A binder for this site on a FlgN family protein from Natranaerobius had to cover a long helical surface where oily side chains lie among charged ones, burying the former without stranding the latter. Every structure and every verdict on binding here came from prediction, and none from measurement.

Target: MEKLNEWKQYLEQHRKLTKRFLHLTERQENLLNKEKIDECLNLFDKKKQVMDEITELQKTIAGYKEQYAHLVEEPLLSEIRELQSSSQENMETAMNKIENLEQEFNKRKLNIGEELKRVKQDKQTVNTYFSSKNKSKGEGVFFDKKS

Starting binder: MKSLRERLKEAEELAEESSGEEAEKYREIESELKELIVIAYMIAENMMINGESAEEAEEFLRKFL

Predicted structure:
Amino acid sequence: MEKLNEWKQYLEQHRKLTKRFLHLTERQENLLNKEKIDECLNLFDKKKQVMDEITELQKTIAGYKEQYAHLVEEPLLSEIRELQSSSQENMETAMNKIENLEQEFNKRKLNIGEELKRVKQDKQTVNTYFSSKNKSKGEGVFFDKKS
Amino acid sequence: MKSLRERLKEAEELAEESSGEEAEKYREIESELKELIVIAYMIAENMMINGESAEEAEEFLRKFL
Repeated sequence: MEKLNEWKQYLEQHRKLTKRFLHLTERQENLLNKEKIDECLNLFDKKKQVMDEITELQKTIAGYKEQYAHLVEEPLLSEIRELQSSSQENMETAMNKIENLEQEFNKRKLNIGEELKRVKQDKQTVNTYFSSKNKSKGEGVFFDKKS
Repeated sequence: MKSLRERLKEAEELAEESSGEEAEKYREIESELKELIVIAYMIAENMMINGESAEEAEEFLRKFL
């Protein structure tokens, strides 16, 4: 009985950690929508700490399941299943938030690289043209508005 | 192929060296590159959640960051 209570307590902590991971992911989503990218990046250290805790706790839980699963009867069986389902839902929800972004990652990476090259080429053309006229620094050159 | 971090540094420098609409274009590129860096880290996290090793997730980051 004490070992089954310990197992349930570890499952409750596991659910709390997976909920914290989801909440950190939700906070990152909100920060991205507000274009607060640096704040979003700063949350990854905390998410890594939570993931490491989840990984270690999963090893402990697996040991309890192996040793004591044959002793579990209702109502504890239903409670264990619900805790595991809730934890799985938390992680799946967090993963699903970026599914569309993940699928387009390579395309967006290529597109932005090409855009950077294109903007640089436009700057080189303007700088070459106005550099021959201006020996000093030429700020506010009107020509930048041409596409 | 330049990495996301290399392109971000380049865009940041060009934004500071530019003014007006040109600087604004570099800042928009900078913002998109930062978002892509965030997405790359999230992909690496999803790899580990799906049971891939930390070594595999780190290789992905090394290839794309």

The binder had three helices, with the second lying along the target. Below, numbered positions are the binder's, and residues written like F105 are the target's unless marked otherwise.

Step 1 made I to P at position 43, which touched E102 and F105, and I to M at position 49, which touched F21, M51, M91 and M95. The variant scored far below the starting design. No reliable pose emerged, perhaps because proline disrupted the central helix.

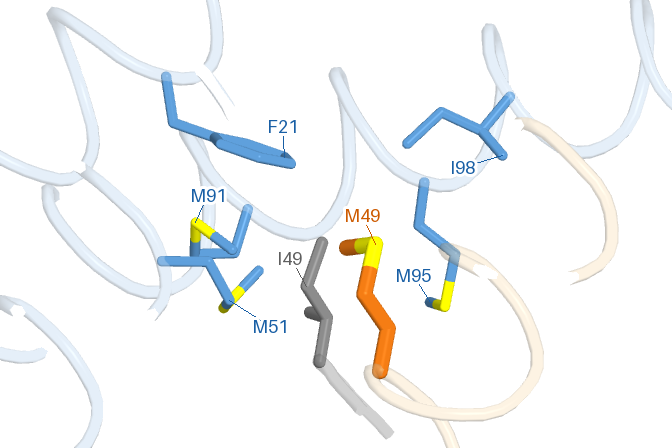
I to M at position 49 near F21, M51 and M95, with the old side chain gray, the new one orange and target residues blue. Here and below, any dashes link polar atoms that lie close in one sampled model; a bond that most other predictions lack is treated as absent in the text.

Step 2 paired R to Q at position 7, against G113 and L116, with N to M at position 50, against M95. It came out ahead in the prediction and became the current lead. Glutamine kept only L116, while methionine reached F21, M51 and M95. A flexible nonpolar chain plausibly suited that oily patch, though neither substitution was tested alone.

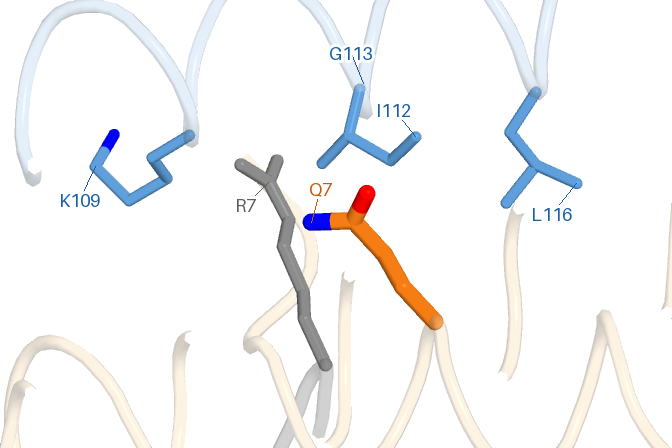
R to Q at position 7, with I112, G113 and L116.

Step 3 combined S to D at position 18, grazing K123; V to A at position 38, on I37; and M to V at position 50, on F21, M51 and M95. Predicted binding was far worse, with no dependable pose. Shortening two nonpolar side chains may have removed needed packing.

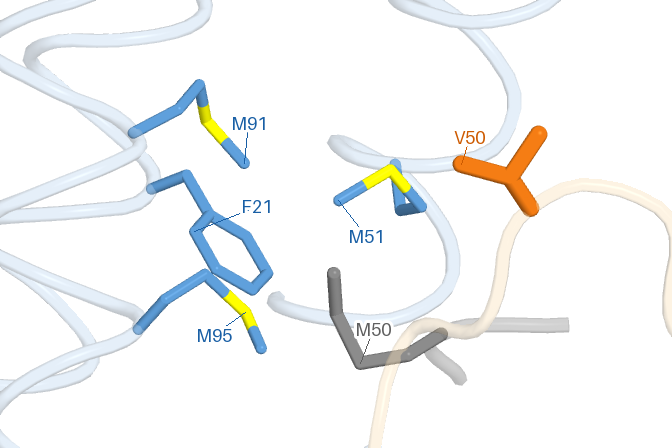
M to V at position 50, with F21, M51 and M95.

Step 4 tried Q to F at position 7, on L116, and I to Y at position 39, on L101 and F105. The pair fell far behind in the prediction. Phenylalanine added G113, but tyrosine lost F105, suggesting a poor fit at position 39.

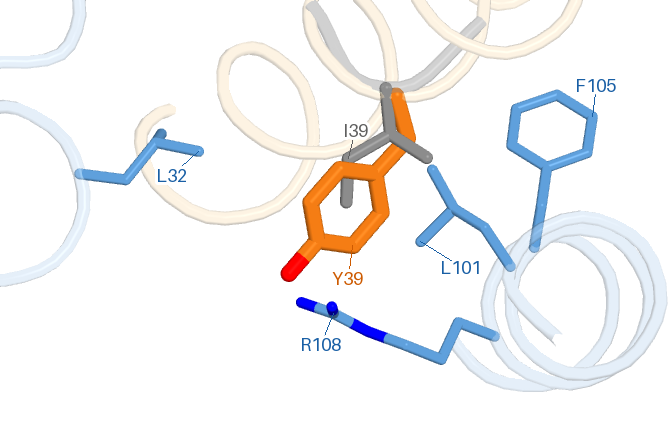
I to Y at position 39, with L32, L101 and F105.

Step 5 made K to R at position 2, near the like-charged K120; E to Q at position 35, salt-bridged to R108; and I to F at position 39, on L101 and F105. This scored far below the current lead. Arginine stayed near K120, glutamine touched I37 and hydrogen-bonded to R108, and phenylalanine added L32. The lost charge pair or the ring's bulk may have been costly.

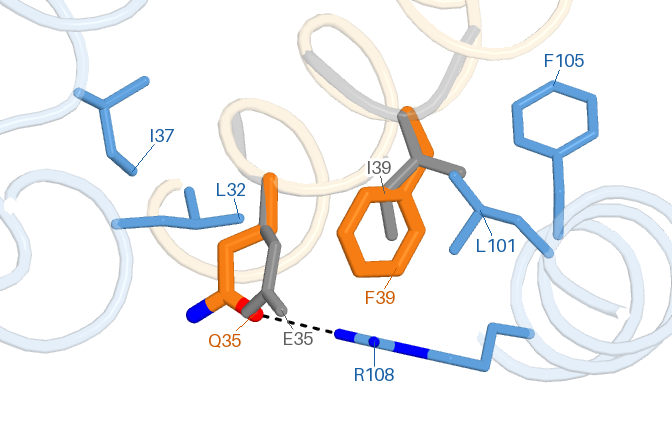
I to F at position 39 and E to Q at position 35, with L32, F105 and R108.

Step 6 took L to R at position 4, on F105 and K109, and Y to F at position 26, on L116, V119 and K120. A much weaker binder was expected. The pose shifted, phenylalanine added K123, and arginine traded leucine's packing for a hydrogen bond to the K109 backbone. Uncovering F105 was a possible cause.

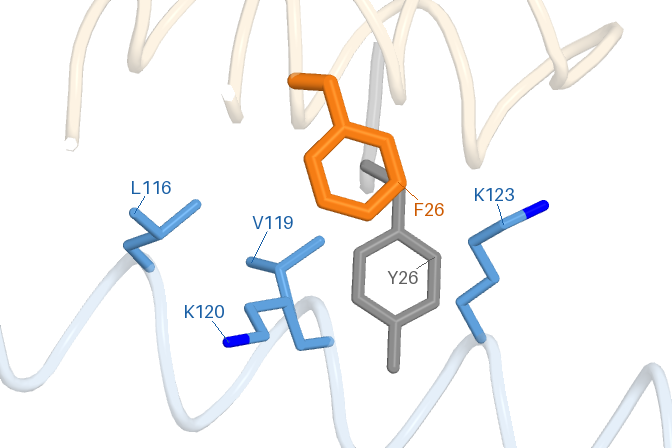
Y to F at position 26, with L116, V119 and K120.

Step 7 brought E to R at position 10, salt-bridged to K120; L to F at position 36, on F105, R108 and K109; and I to V at position 39, on L101 and F105. It was predicted to bind far worse. In a shifted pose, arginine had no stable partner, phenylalanine exchanged R108 for I112, and valine lost L101. Charge reversal beside K120 probably contributed.

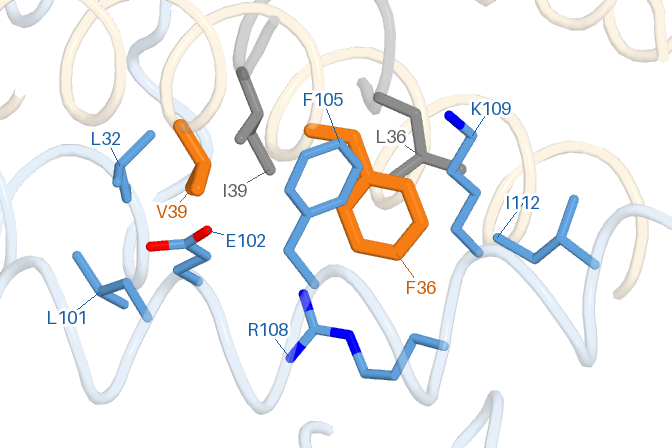
L to F at position 36 and I to V at position 39, with L101, F105 and I112.

Step 8 made I to P at position 39, on L101 and F105, and I to H at position 43, on E102 and F105. The prediction put it far behind. Proline lost L101, and histidine hydrogen-bonded to E102 but left F105. Thinner packing and a strained helix were both plausible.

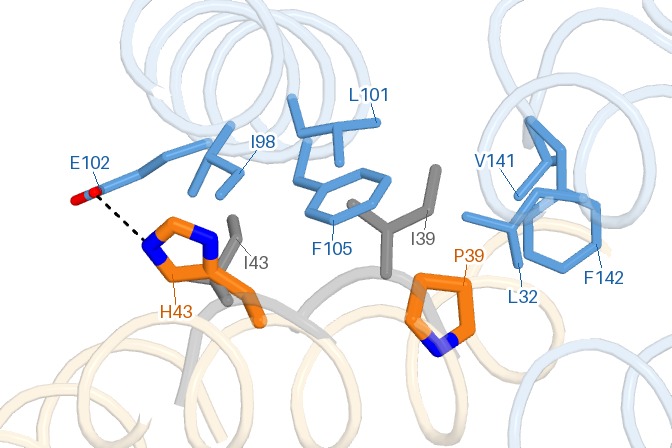
I to P at position 39 and I to H at position 43, with L101, E102 and F105.

Step 9 joined E to A at position 17, grazing K123; V to L at position 38, on I37; and A to M at position 40, on F105. It scored far lower. Alanine made no lasting contact, and the larger side chains kept the same partners in a shifted pose, hinting at crowding.

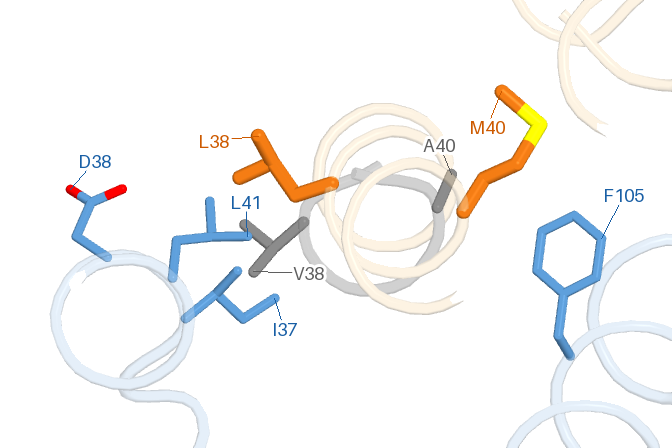
V to L at position 38 and A to M at position 40, with I37 and F105.

Step 10 made I to V at position 43, on E102 and F105, and E to D at position 45, on F44. Much weaker binding was predicted. Valine lost F105, and aspartate left F44 for a salt bridge with K47, which apparently did not repay the lost packing.

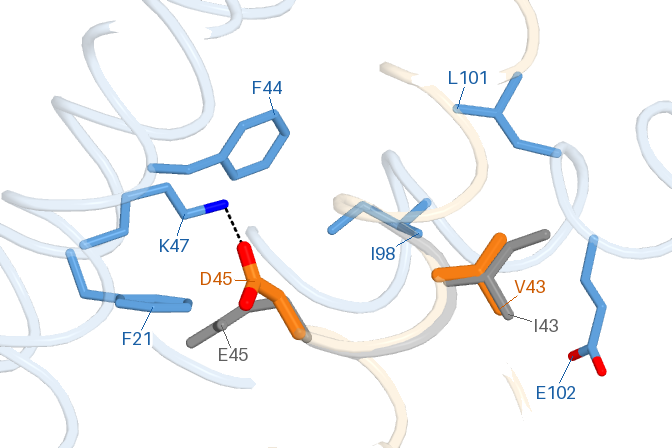
E to D at position 45 and I to V at position 43, with F44, K47 and E102.

Step 11 combined L to Q at position 36, on F105, R108 and K109; M to G at position 42, on L32, C40, L41, F44 and L101; and N to D at position 46, on F44 and I98 and hydrogen-bonded to K47. It came out far behind in the prediction, without a trustworthy pose. Removing two nonpolar anchors was the likeliest cause.

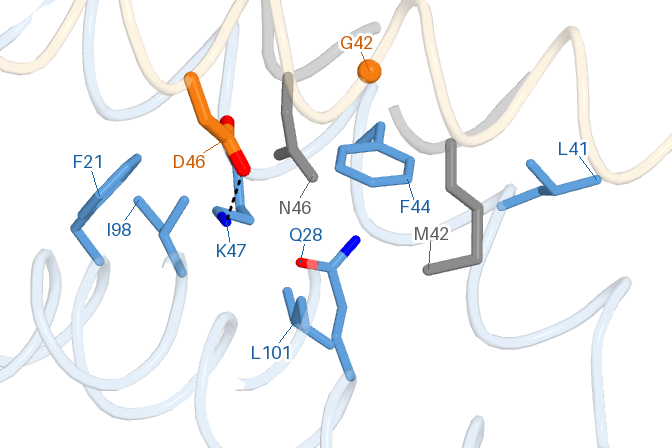
N to D at position 46 and M to G at position 42, with F44, K47 and L101.

Step 12 made E to L at position 10, paired with K120; I to D at position 43, on E102 and F105; and E to W at position 45, on F44. The score fell far below the current lead's. No convincing pose formed, and an acid placed beside E102 was one suspect.

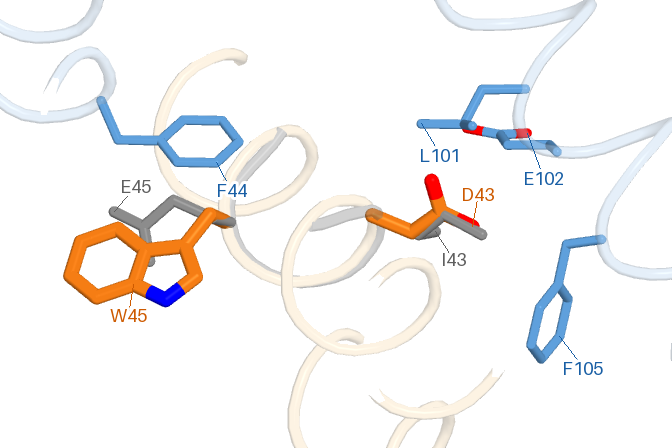
E to W at position 45 and I to D at position 43, with F44, E102 and F105.

Step 13 paired K to G at position 25, on V119, with Y to F at position 26, on L116, V119 and K120. It was predicted to bind worse. Glycine lost V119 and may have loosened the helix, while phenylalanine kept L116 and V119.

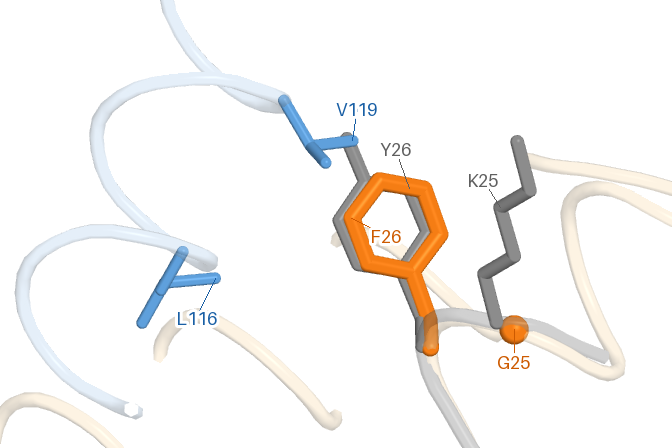
Y to F at position 26 and K to G at position 25, with L116 and V119.

Step 14 tried I to L at position 29, on I112, E115 and L116, and N to L at position 46, on F44, I98 and K47. A weaker binder was expected. The pose differed, with position 29 disengaged and position 46 on I98 and E99. Leucine's inability to hydrogen-bond to K47 may have mattered.

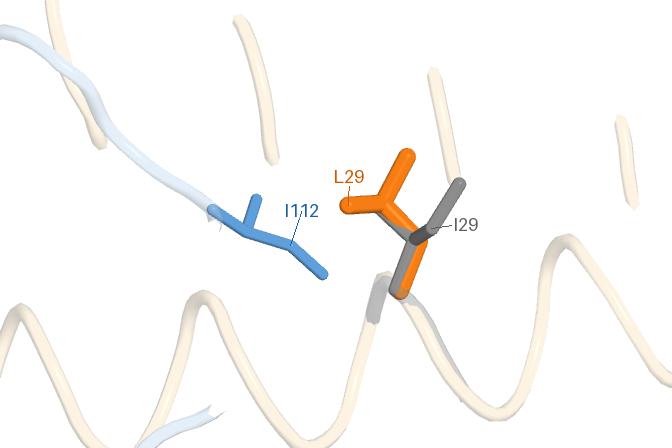
I to L at position 29, with I112.

Step 15 made E to L at position 10, paired with K120, and E to D at position 45, on F44. It scored far below the current lead. Aspartate kept F44, but leucine moved to L116 and nearby packing thinned, suggesting that the K120 salt bridge had steadied this end.

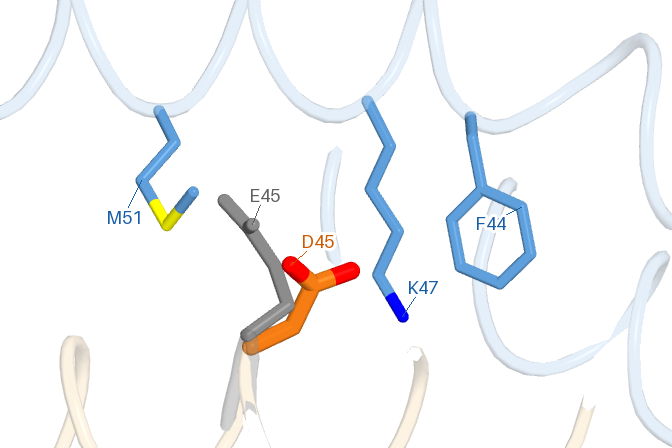
E to D at position 45, with F44, K47 and M51.

Step 16 made E to R at position 17, grazing K123, and E to R at position 22, against K123. The score was essentially unchanged. Position 17 had no stable contact, while position 22 kept K123 and hydrogen-bonded to the V119 backbone. This edge seemed tolerant of charge.

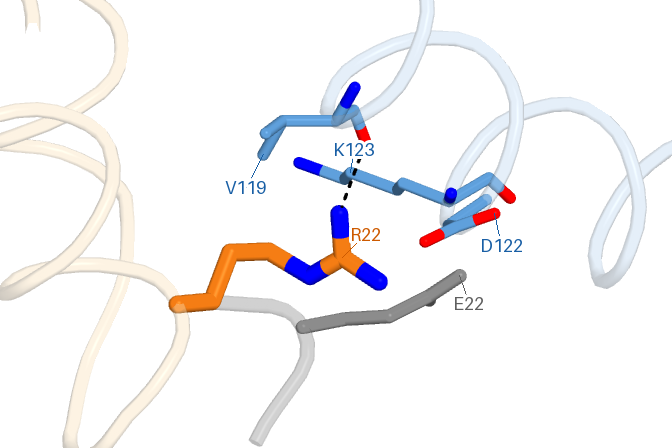
E to R at position 22, with V119, D122 and K123.

Step 17 combined E to R at position 45, on F44; N to D at position 46, on F44, I98 and K47; and F to E at position 64, on F105 and K109. It was predicted to bind better and became the current lead. All three kept their packing and formed salt bridges, with D45, K47 and K109 respectively. Matching charges probably helped, though their shares were unresolved.

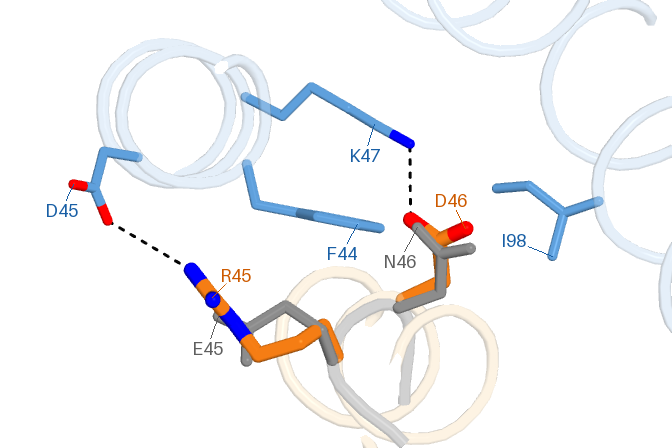
N to D at position 46 and E to R at position 45, with F44, D45 and K47.

Step 18 made M to L at position 50, on F21, M51, M95 and I98, and F to L at position 60, on F105. It finished far behind in the prediction. The pose shifted, position 50 moved to Q58, I61, A62 and K65, and position 60 lost contact. Leucine may have fitted either patch poorly.

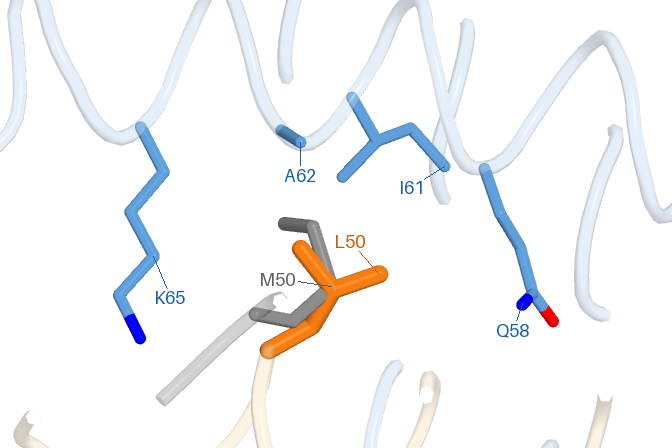
M to L at position 50, with Q58, I61, A62 and K65.

Step 19 paired Y to F at position 26, on L116 and V119, with D to N at position 46, on F44 and I98 and salt-bridged to K47. It scored about level with the current lead. Phenylalanine added K120 and K123, and asparagine hydrogen-bonded to K47. Unless the effects cancelled, neither the hydroxyl nor that charge was essential, pointing to the companion substitutions in steps 6 and 13.

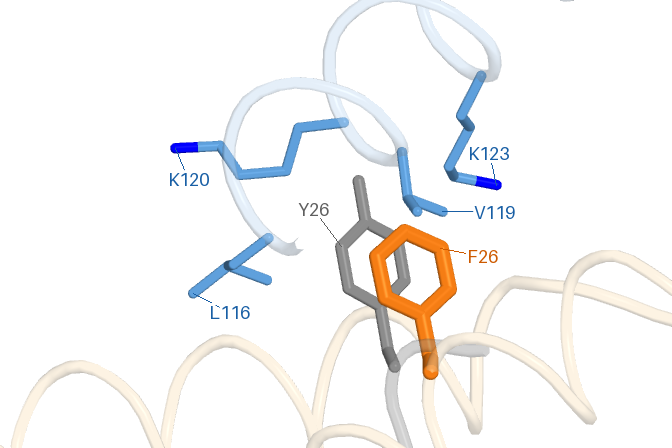
Y to F at position 26, with L116, V119, K120 and K123.

The best design came from step 17 and also carried the substitutions of step 2. It scored far above the start, with a confidently predicted interface.

Final binder: MKSLREQLKEAEELAEESSGEEAEKYREIESELKELIVIAYMIARDMMIMGESAEEAEEFLRKEL

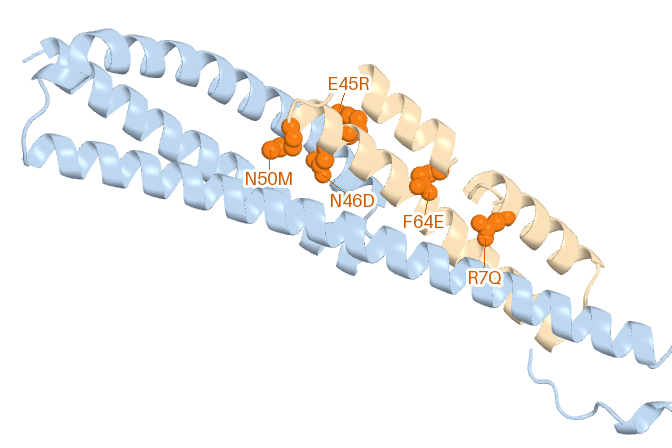
The final complex, with the target pale blue, the binder pale orange and side chains differing from the start as orange spheres.

The predictions favored a nonpolar spine, although substitutions always came in groups, leaving each position's role an inference. Around F105, they favored leucine at positions 4 and 36, isoleucine at 39 and 43, alanine at 40 and phenylalanine at 60. Methionine at 42 covered L32, L41 and F44, isoleucine at 49 and methionine at 50 covered F21 and M51, and isoleucine at 29 with an aromatic ring at 26 covered L116.

Along the rim, they favored acids at position 10 for K120, at 32 and 35 for R108 and at 64 for K109, arginine at 45 for the target's D45, and aspartate or asparagine at 46 for K47. Positions 17 and 22 appeared forgiving. The predictions argued against proline or glycine in the central helix, polar or shortened replacements in the spine, extra bulk at positions 38 to 40, and giving up the acid facing K120.